Engineer: Which surface of the target does this nanobody cover? The target is the nucleotide exchange factor GrpE from unclassified Acidobacteriota, possibly just one domain.

Target: MDLDEAYKKLAERQREVEEKLRELAALADEVATAQHQFRRVEMDKFEELNQALEAALEDYARARRRFGEALQGE

Starting nanobody: QVQLQESGGGLVEAGGSLRLSCLGSGLTFLYILMGWFRQAPGKEREFVASINWILDKTNYADSVKGRFTISRDNAKNTVYLQMSSLKPEDTAVYYCAGIVFRYGAVWGQGTQVTVSS

A model of the two together, with the target as the first chain:
Amino acid sequence: MDLDEAYKKLAERQREVEEKLRELAALADEVATAQHQFRRVEMDKFEELNQALEAALEDYARARRRFGEALQGE
Amino acid sequence: QVQLQESGGGLVEAGGSLRLSCLGSGLTFLYILMGWFRQAPGKEREFVASINWILDKTNYADSVKGRFTISRDNAKNTVYLQMSSLKPEDTAVYYCAGIVFRYGAVWGQGTQVTVSS
């Protein structure tokens, strides 16, 4: 993967992380301002979004390492 | 480990002011939202105020709007509730709560606020 392609992939993974973080934050805001505490359904949704954000962070870390390798000509 | 510790509660005369603090442990970037809830004797816990620094948004319950202000200090991982124009109906145990990445909802132990008439 050349440097330009590695940079584009890194940028894509960063946007994916930001999107999942915003989704988690929106759910947090919705639940906090509702007239009820977290219920099982809301906790299950939080766990799903947490797992999605973890996966996006792992993809970002991989892309960052690949970009660093491309900078070194590997 | 993620823990929340409240402070600043006490006894105050009606019309007075108090500032509550909530110190969060752990990495600051894991905290998505922090807020305050309160519970008076014999009543359900109710939302007071929240600050969501991912969405850059604050929210207040109608009963406290204009009198209470929530703020945060990222360097100290601390959230504040400035309470003004206090009324006897504001008497409650105030709980700090956080929505924390990986940990979900986290609650403090609570701090008592008593407003005398």

Analyst: It covers two helical stretches and the loop between them. The target offers nonpolar side chains, including Leu21, Ala25, Phe38, Phe46 and Leu57, alongside acidic Asp29 and Glu54. Numbering is sequential along each chain, not an antibody scheme. All structures and binding outcomes here are computed, not measured in a lab.

Engineer: In I54K/R102K, the binder's Ile54 starts against target Leu21 and Ala25, while its Arg102 forms a salt bridge with Glu54 and a backbone hydrogen bond to Asn50. Keep or drop?

Analyst: Drop it; predicted binding suffers badly, and no reliable pose emerges. Lys102 preserves the charge, so placing Lys54 on a nonpolar patch seems the likelier problem.

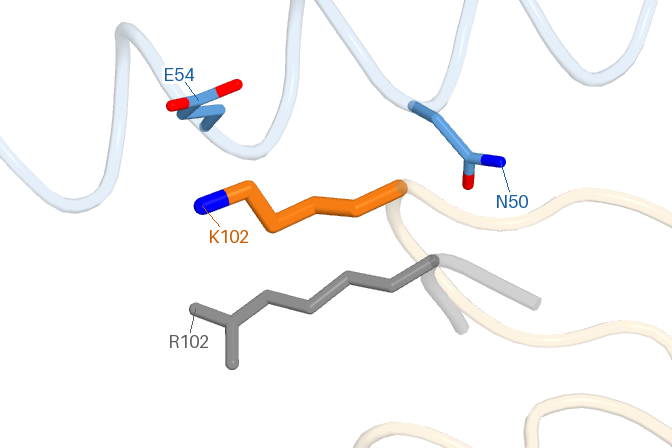
R102K near target Asn50 and Glu54, with the old side chain gray, the new one orange and target residues blue. Each close-up shows one of several predicted models, with close polar atoms joined by dashes; only those that persist from model to model count as bonds in the text.

Engineer: N52R/I54Q changes Ile54 and the binder's Asn52, which hydrogen-bonds to the target's Ala25 backbone. Which way does binding move?

Analyst: Sharply downward in the prediction, with no dependable placement. Arginine may be too long for that bond, and glutamine too polar for the patch.

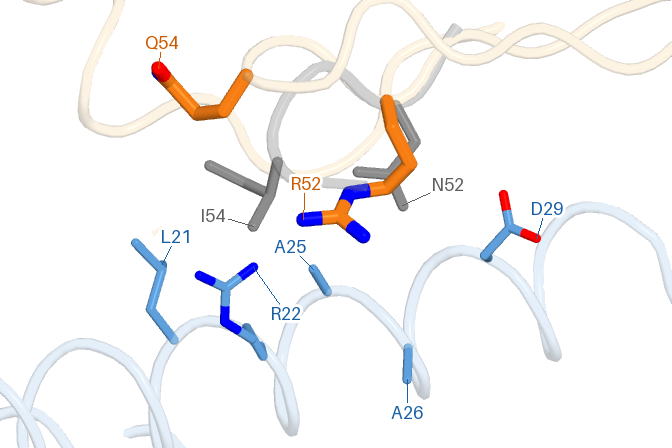
N52R/I54Q overlaid on the earlier pose, near target Leu21, Ala25 and Asp29.

Engineer: Is I32K/L55F an improvement? The binder's Ile32 touches target Leu24 and Ala25, and its Leu55 touches Ala25.

Analyst: No, a large predicted step backward, leaving the pose uncertain. Burying a lysine could be costly, and phenylalanine could crowd the helix.

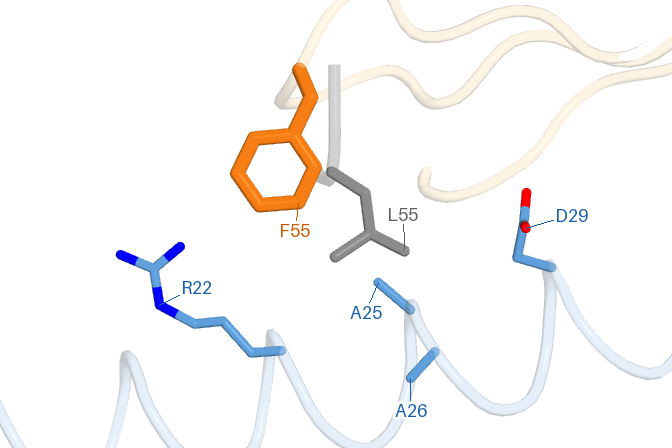
L55F overlaid on the earlier pose, near target Arg22, Ala25 and Asp29.

Engineer: Would you keep I32V/R102L? It shortens Ile32, beside target Leu24, and replaces Arg102, the partner of Glu54.

Analyst: Drop it; modelled binding falls steeply, with no convincing complex. Leucine cannot form the salt bridge, and valine may leave a gap.

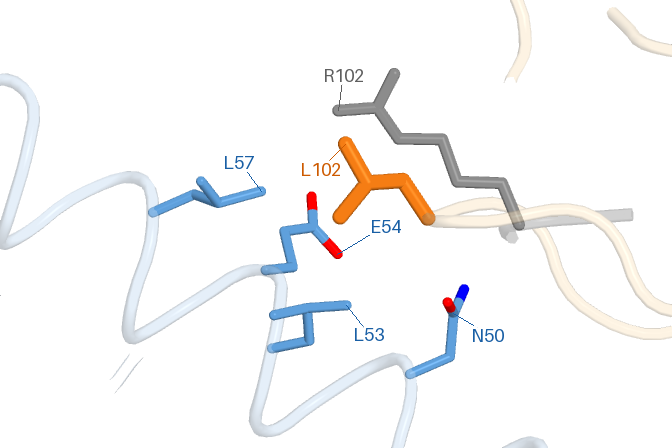
R102L near target Asn50, Glu54 and Leu57.

Engineer: I99V/F101I is in CDR3. Ile99 contacts target Ala28, Phe38 and Phe46; Phe101 lies along Asn50, Leu53, Glu54 and Leu57. Up or down?

Analyst: Far down, by prediction, and the pose is unresolved. Both replacements are smaller, so nonpolar character without enough reach may be insufficient.

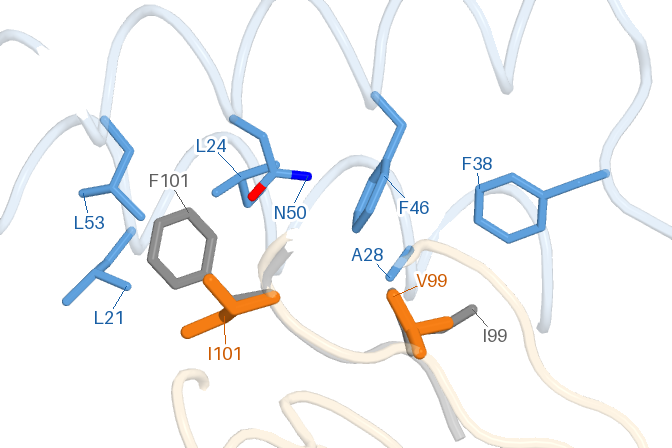
I99V/F101I near target Ala28, Phe38, Phe46 and Leu53.

Engineer: Does L33N/L55F improve things? The binder's Leu33 rests on target Ala28, Asp29 and Ala32, and Leu55 on Ala25.

Analyst: No, it is predicted to be much worse, without a trustworthy pose. Asparagine probably suits those alanines poorly. Phe55 recurs, but never alone, so its share is unclear.

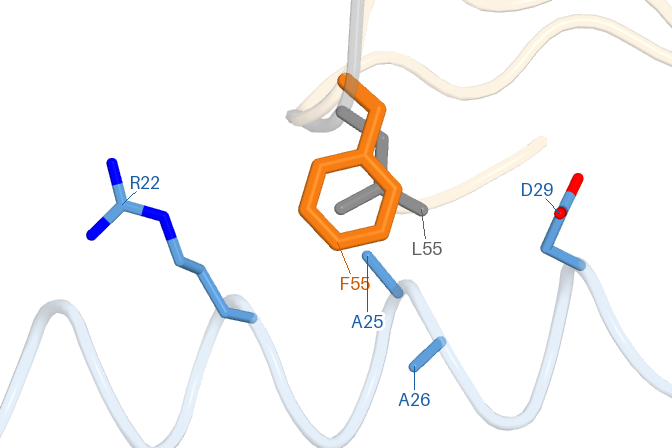
L55F near target Arg22, Ala25 and Asp29.

Engineer: I54W/I99Y puts aromatics where isoleucines meet target Leu21 and Ala25, and Ala28, Phe38 and Phe46, respectively. Keep it?

Analyst: Drop it; expected binding deteriorates greatly, and no clear arrangement appears. Either ring may be too bulky, and tyrosine also brings a hydroxyl into nonpolar surroundings.

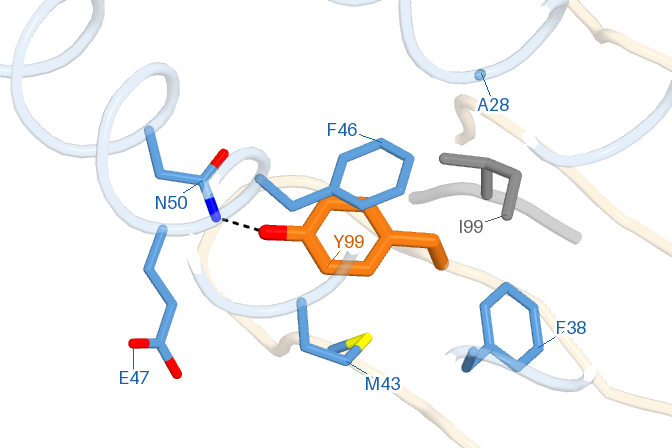
I99Y near target Phe38, Met43 and Phe46.

Engineer: What direction for I32M/L55V? Both original binder residues touch target Ala25, and Ile32 also reaches Leu24.

Analyst: Steeply downward in the model, with no settled pose. Both changes preserve nonpolar character, which suggests shape matters at one or both positions.

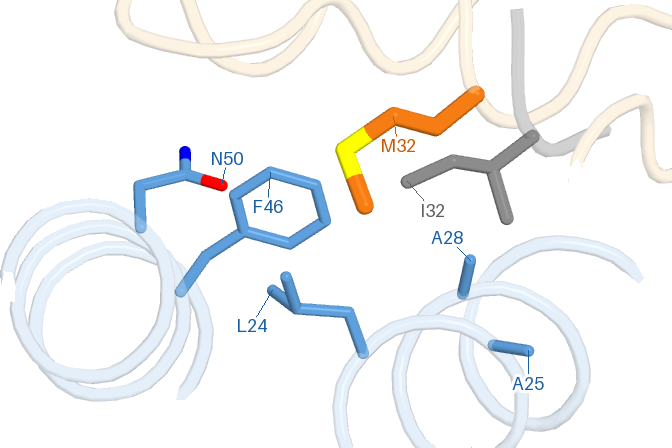
I32M near target Leu24, Ala25 and Phe46.

Engineer: Is N59Q/F101N better? The binder's Asn59 hydrogen-bonds to target Asp29 and touches Thr33; Phe101 covers Leu53 and Leu57.

Analyst: No, predicted binding is far poorer and the placement unreliable. Losing the ring's cover over those leucines is a plausible cause, though Gln59 may contribute.

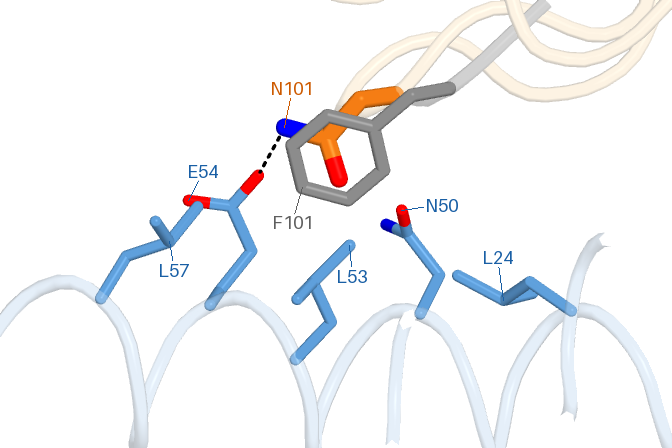
F101N near target Asn50, Leu53 and Leu57.

Engineer: In K57R/I99L, the binder's Lys57 starts in a salt bridge with target Asp29, and Ile99 against Ala28, Phe38 and Phe46. Keep or drop?

Analyst: Keep it; predicted binding improves, making this the working design. Arg57 retains the bridge and also packs against Asp29. Leu99 keeps both phenylalanines, trading Ala28 for Val31 and Met43. Elsewhere, binder Ile32 gains target Phe46, and framework Phe37 and Arg45 reach His36 and Gln37. Binder Leu33 and Phe47 lose Asp29 and Thr33 respectively, and Asn59 loses its hydrogen bond. Leucine's branching may fit the hollow better, but the credit cannot be divided.

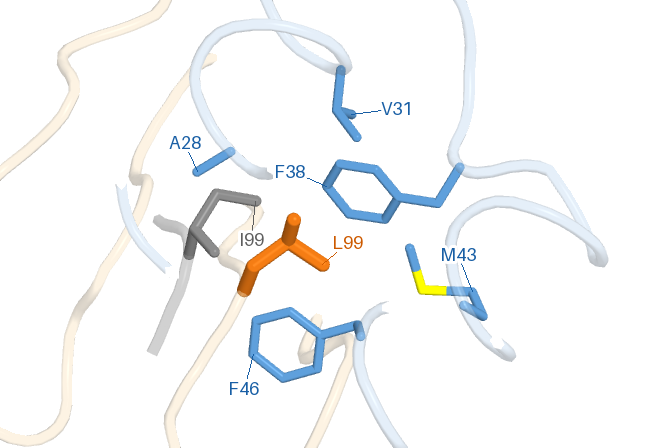
I99L among target Val31, Phe38, Met43 and Phe46.

Engineer: Which way does F29Y/I54V go? The binder's Phe29 has no lasting target contact, and Ile54 touches Leu21 and Ala25.

Analyst: Upward in the prediction, so it becomes the working design. Val54 holds the same contacts, Tyr29 makes no stable ones, and target Val31 passes from binder Leu99 to Leu33. A compact nonpolar residue seems to suit position 54, though the contacts don't explain the gain.

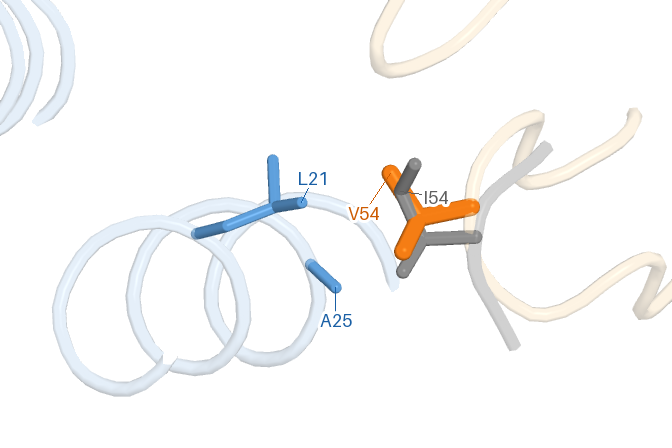
I54V beside target Leu21 and Ala25.

Engineer: Does R57K/L99F improve on that? Arg57 pairs with target Asp29, and Leu99 touches Phe38, Met43 and Phe46.

Analyst: No, a predicted step backward. Lys57 keeps the bridge without the extra packing, while Phe99 trades Met43 for Ala28. Neighbours shift too: binder Ile32 loses Phe46, Leu33 loses Val31, and Phe37 moves from His36 to Ala32. This partly resembles the starting arrangement, suggesting arginine, leucine or both support the better fit.

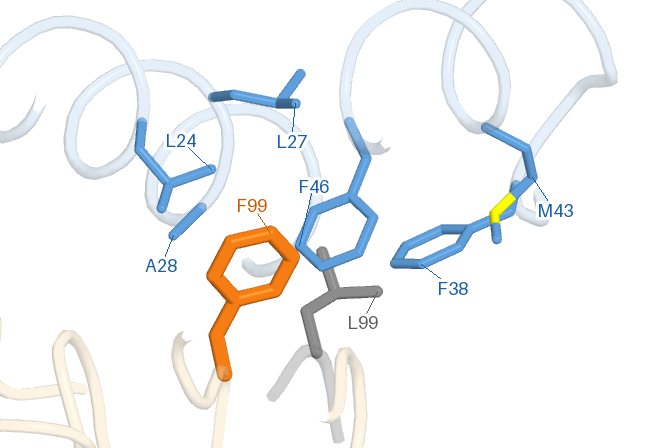
L99F near target Ala28, Phe38, Met43 and Phe46.

Engineer: Would you keep W53F/Y103V? Neither the binder's Trp53 nor its Tyr103 touches the target consistently.

Analyst: Either way; predicted binding hardly shifts, and the working design stays. Phe53 remains out of steady contact and Val103 just grazes target Asn50. Binder Leu99 gains Ala28 while Leu33 loses Val31. The changed positions appear peripheral.

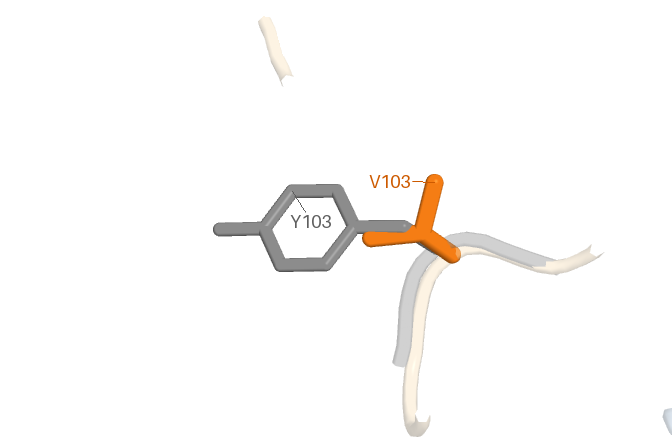
Y103V, with no target residue close enough to draw.

Engineer: And the direction for N52W/F101T? Asn52 now hydrogen-bonds to target Asp29 as well as the Ala25 backbone, and Phe101 still covers Leu53 and Leu57.

Analyst: Strongly downward by prediction, with no credible pose. Tryptophan probably cannot reproduce those bonds, and threonine offers much less surface than phenylalanine.

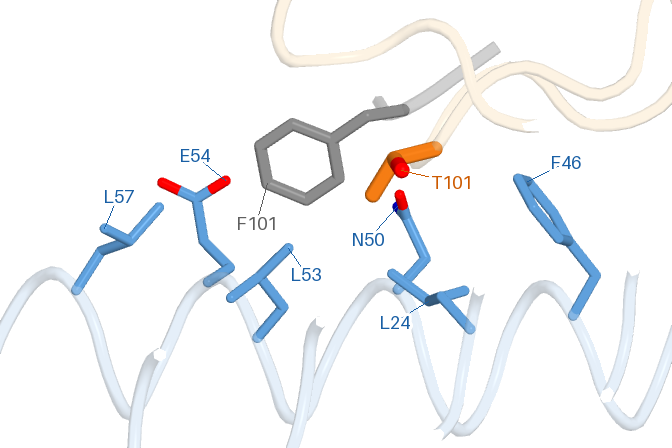
F101T overlaid on the earlier pose, near target Asn50, Leu53 and Leu57.

Engineer: Is Y31Q/T58I an improvement? The binder's Tyr31 and Thr58 both lack persistent target contacts.

Analyst: No, modelled binding is worse. Neither replacement engages the target; binder Leu99 gains Ala28 and Leu33 loses Val31. The neutral candidate shows that same exchange, so the contacts leave this decline unexplained.

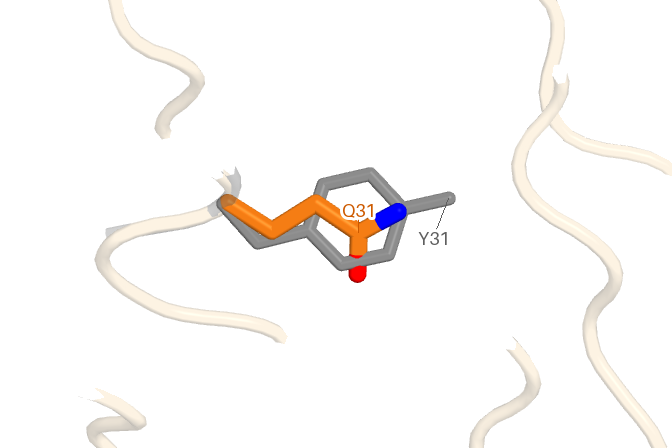
Y31Q, with no target residue near enough to show.

Engineer: Keep or drop Y31Q/Y103V, which replaces two binder tyrosines without steady contacts?

Analyst: Drop it; predicted binding suffers, with neither new residue holding a contact. Y103V is tolerated alongside W53F, while both Y31Q candidates decline, so Tyr31 may matter indirectly, perhaps by shaping CDR1.

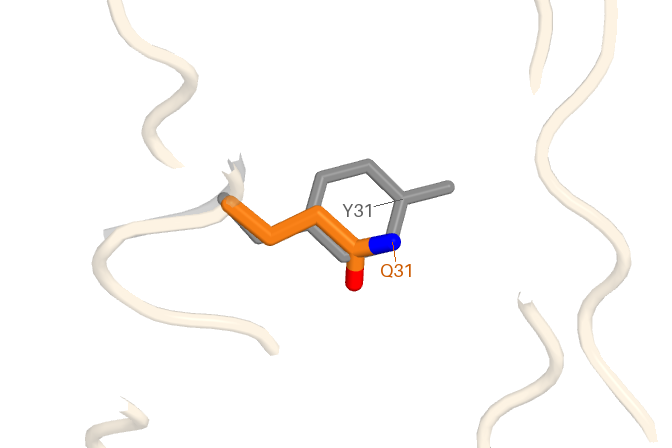
Y31Q, shown without target residues because none lies close.

Engineer: Which way for N59D/G98S? The binder's Asn59 now rests on target Ala32, and Gly98 brushes Phe38.

Analyst: Far downward in the prediction. Asp59 sits near target Asp29, where like charges probably repel, and Ser98 has no stable contact. Binder Ile32, Leu33 and Phe37 also trade Phe46, Val31 and His36 for Ala25, Asp29 and Ala32. Losing glycine's flexibility could contribute.

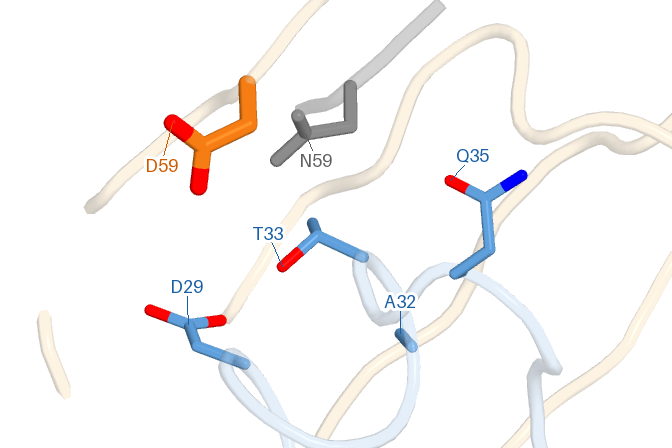
N59D near target Asp29, Ala32, Thr33 and Gln35.

Engineer: Which design comes out best?

Analyst: The one carrying F29Y/I54V/K57R/I99L. It is predicted to bind far better than the start, with moderate confidence in the interface.

Final nanobody: QVQLQESGGGLVEAGGSLRLSCLGSGLTYLYILMGWFRQAPGKEREFVASINWVLDRTNYADSVKGRFTISRDNAKNTVYLQMSSLKPEDTAVYYCAGLVFRYGAVWGQGTQVTVSS

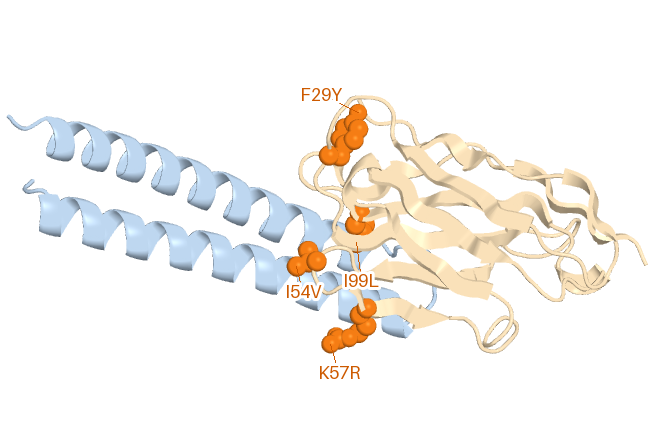
The final complex, target pale blue and binder pale orange, with side chains that differ from the start as orange spheres.

Engineer: What does this target want from a binder?

Analyst: The predictions favor closely fitted nonpolar side chains: Leu99 against target Phe38, Met43 and Phe46; Phe101 across Leu53 and Leu57; and Ile32, Leu33, Val54 and Leu55 along the helix bearing Ala25. Framework Phe37, Arg45, Phe47 and Trp107 cover the target's loop. The acids suit positive partners, Arg57 for Asp29 and Arg102 for Glu54, while compact Asn52 supplies hydrogen bonds.

They disfavor polar or oversized residues on the nonpolar patches, a smaller residue at binder position 101, an acid near target Asp29, and glutamine in place of binder Tyr31. Because every candidate combines changes, these single-position preferences remain inferences.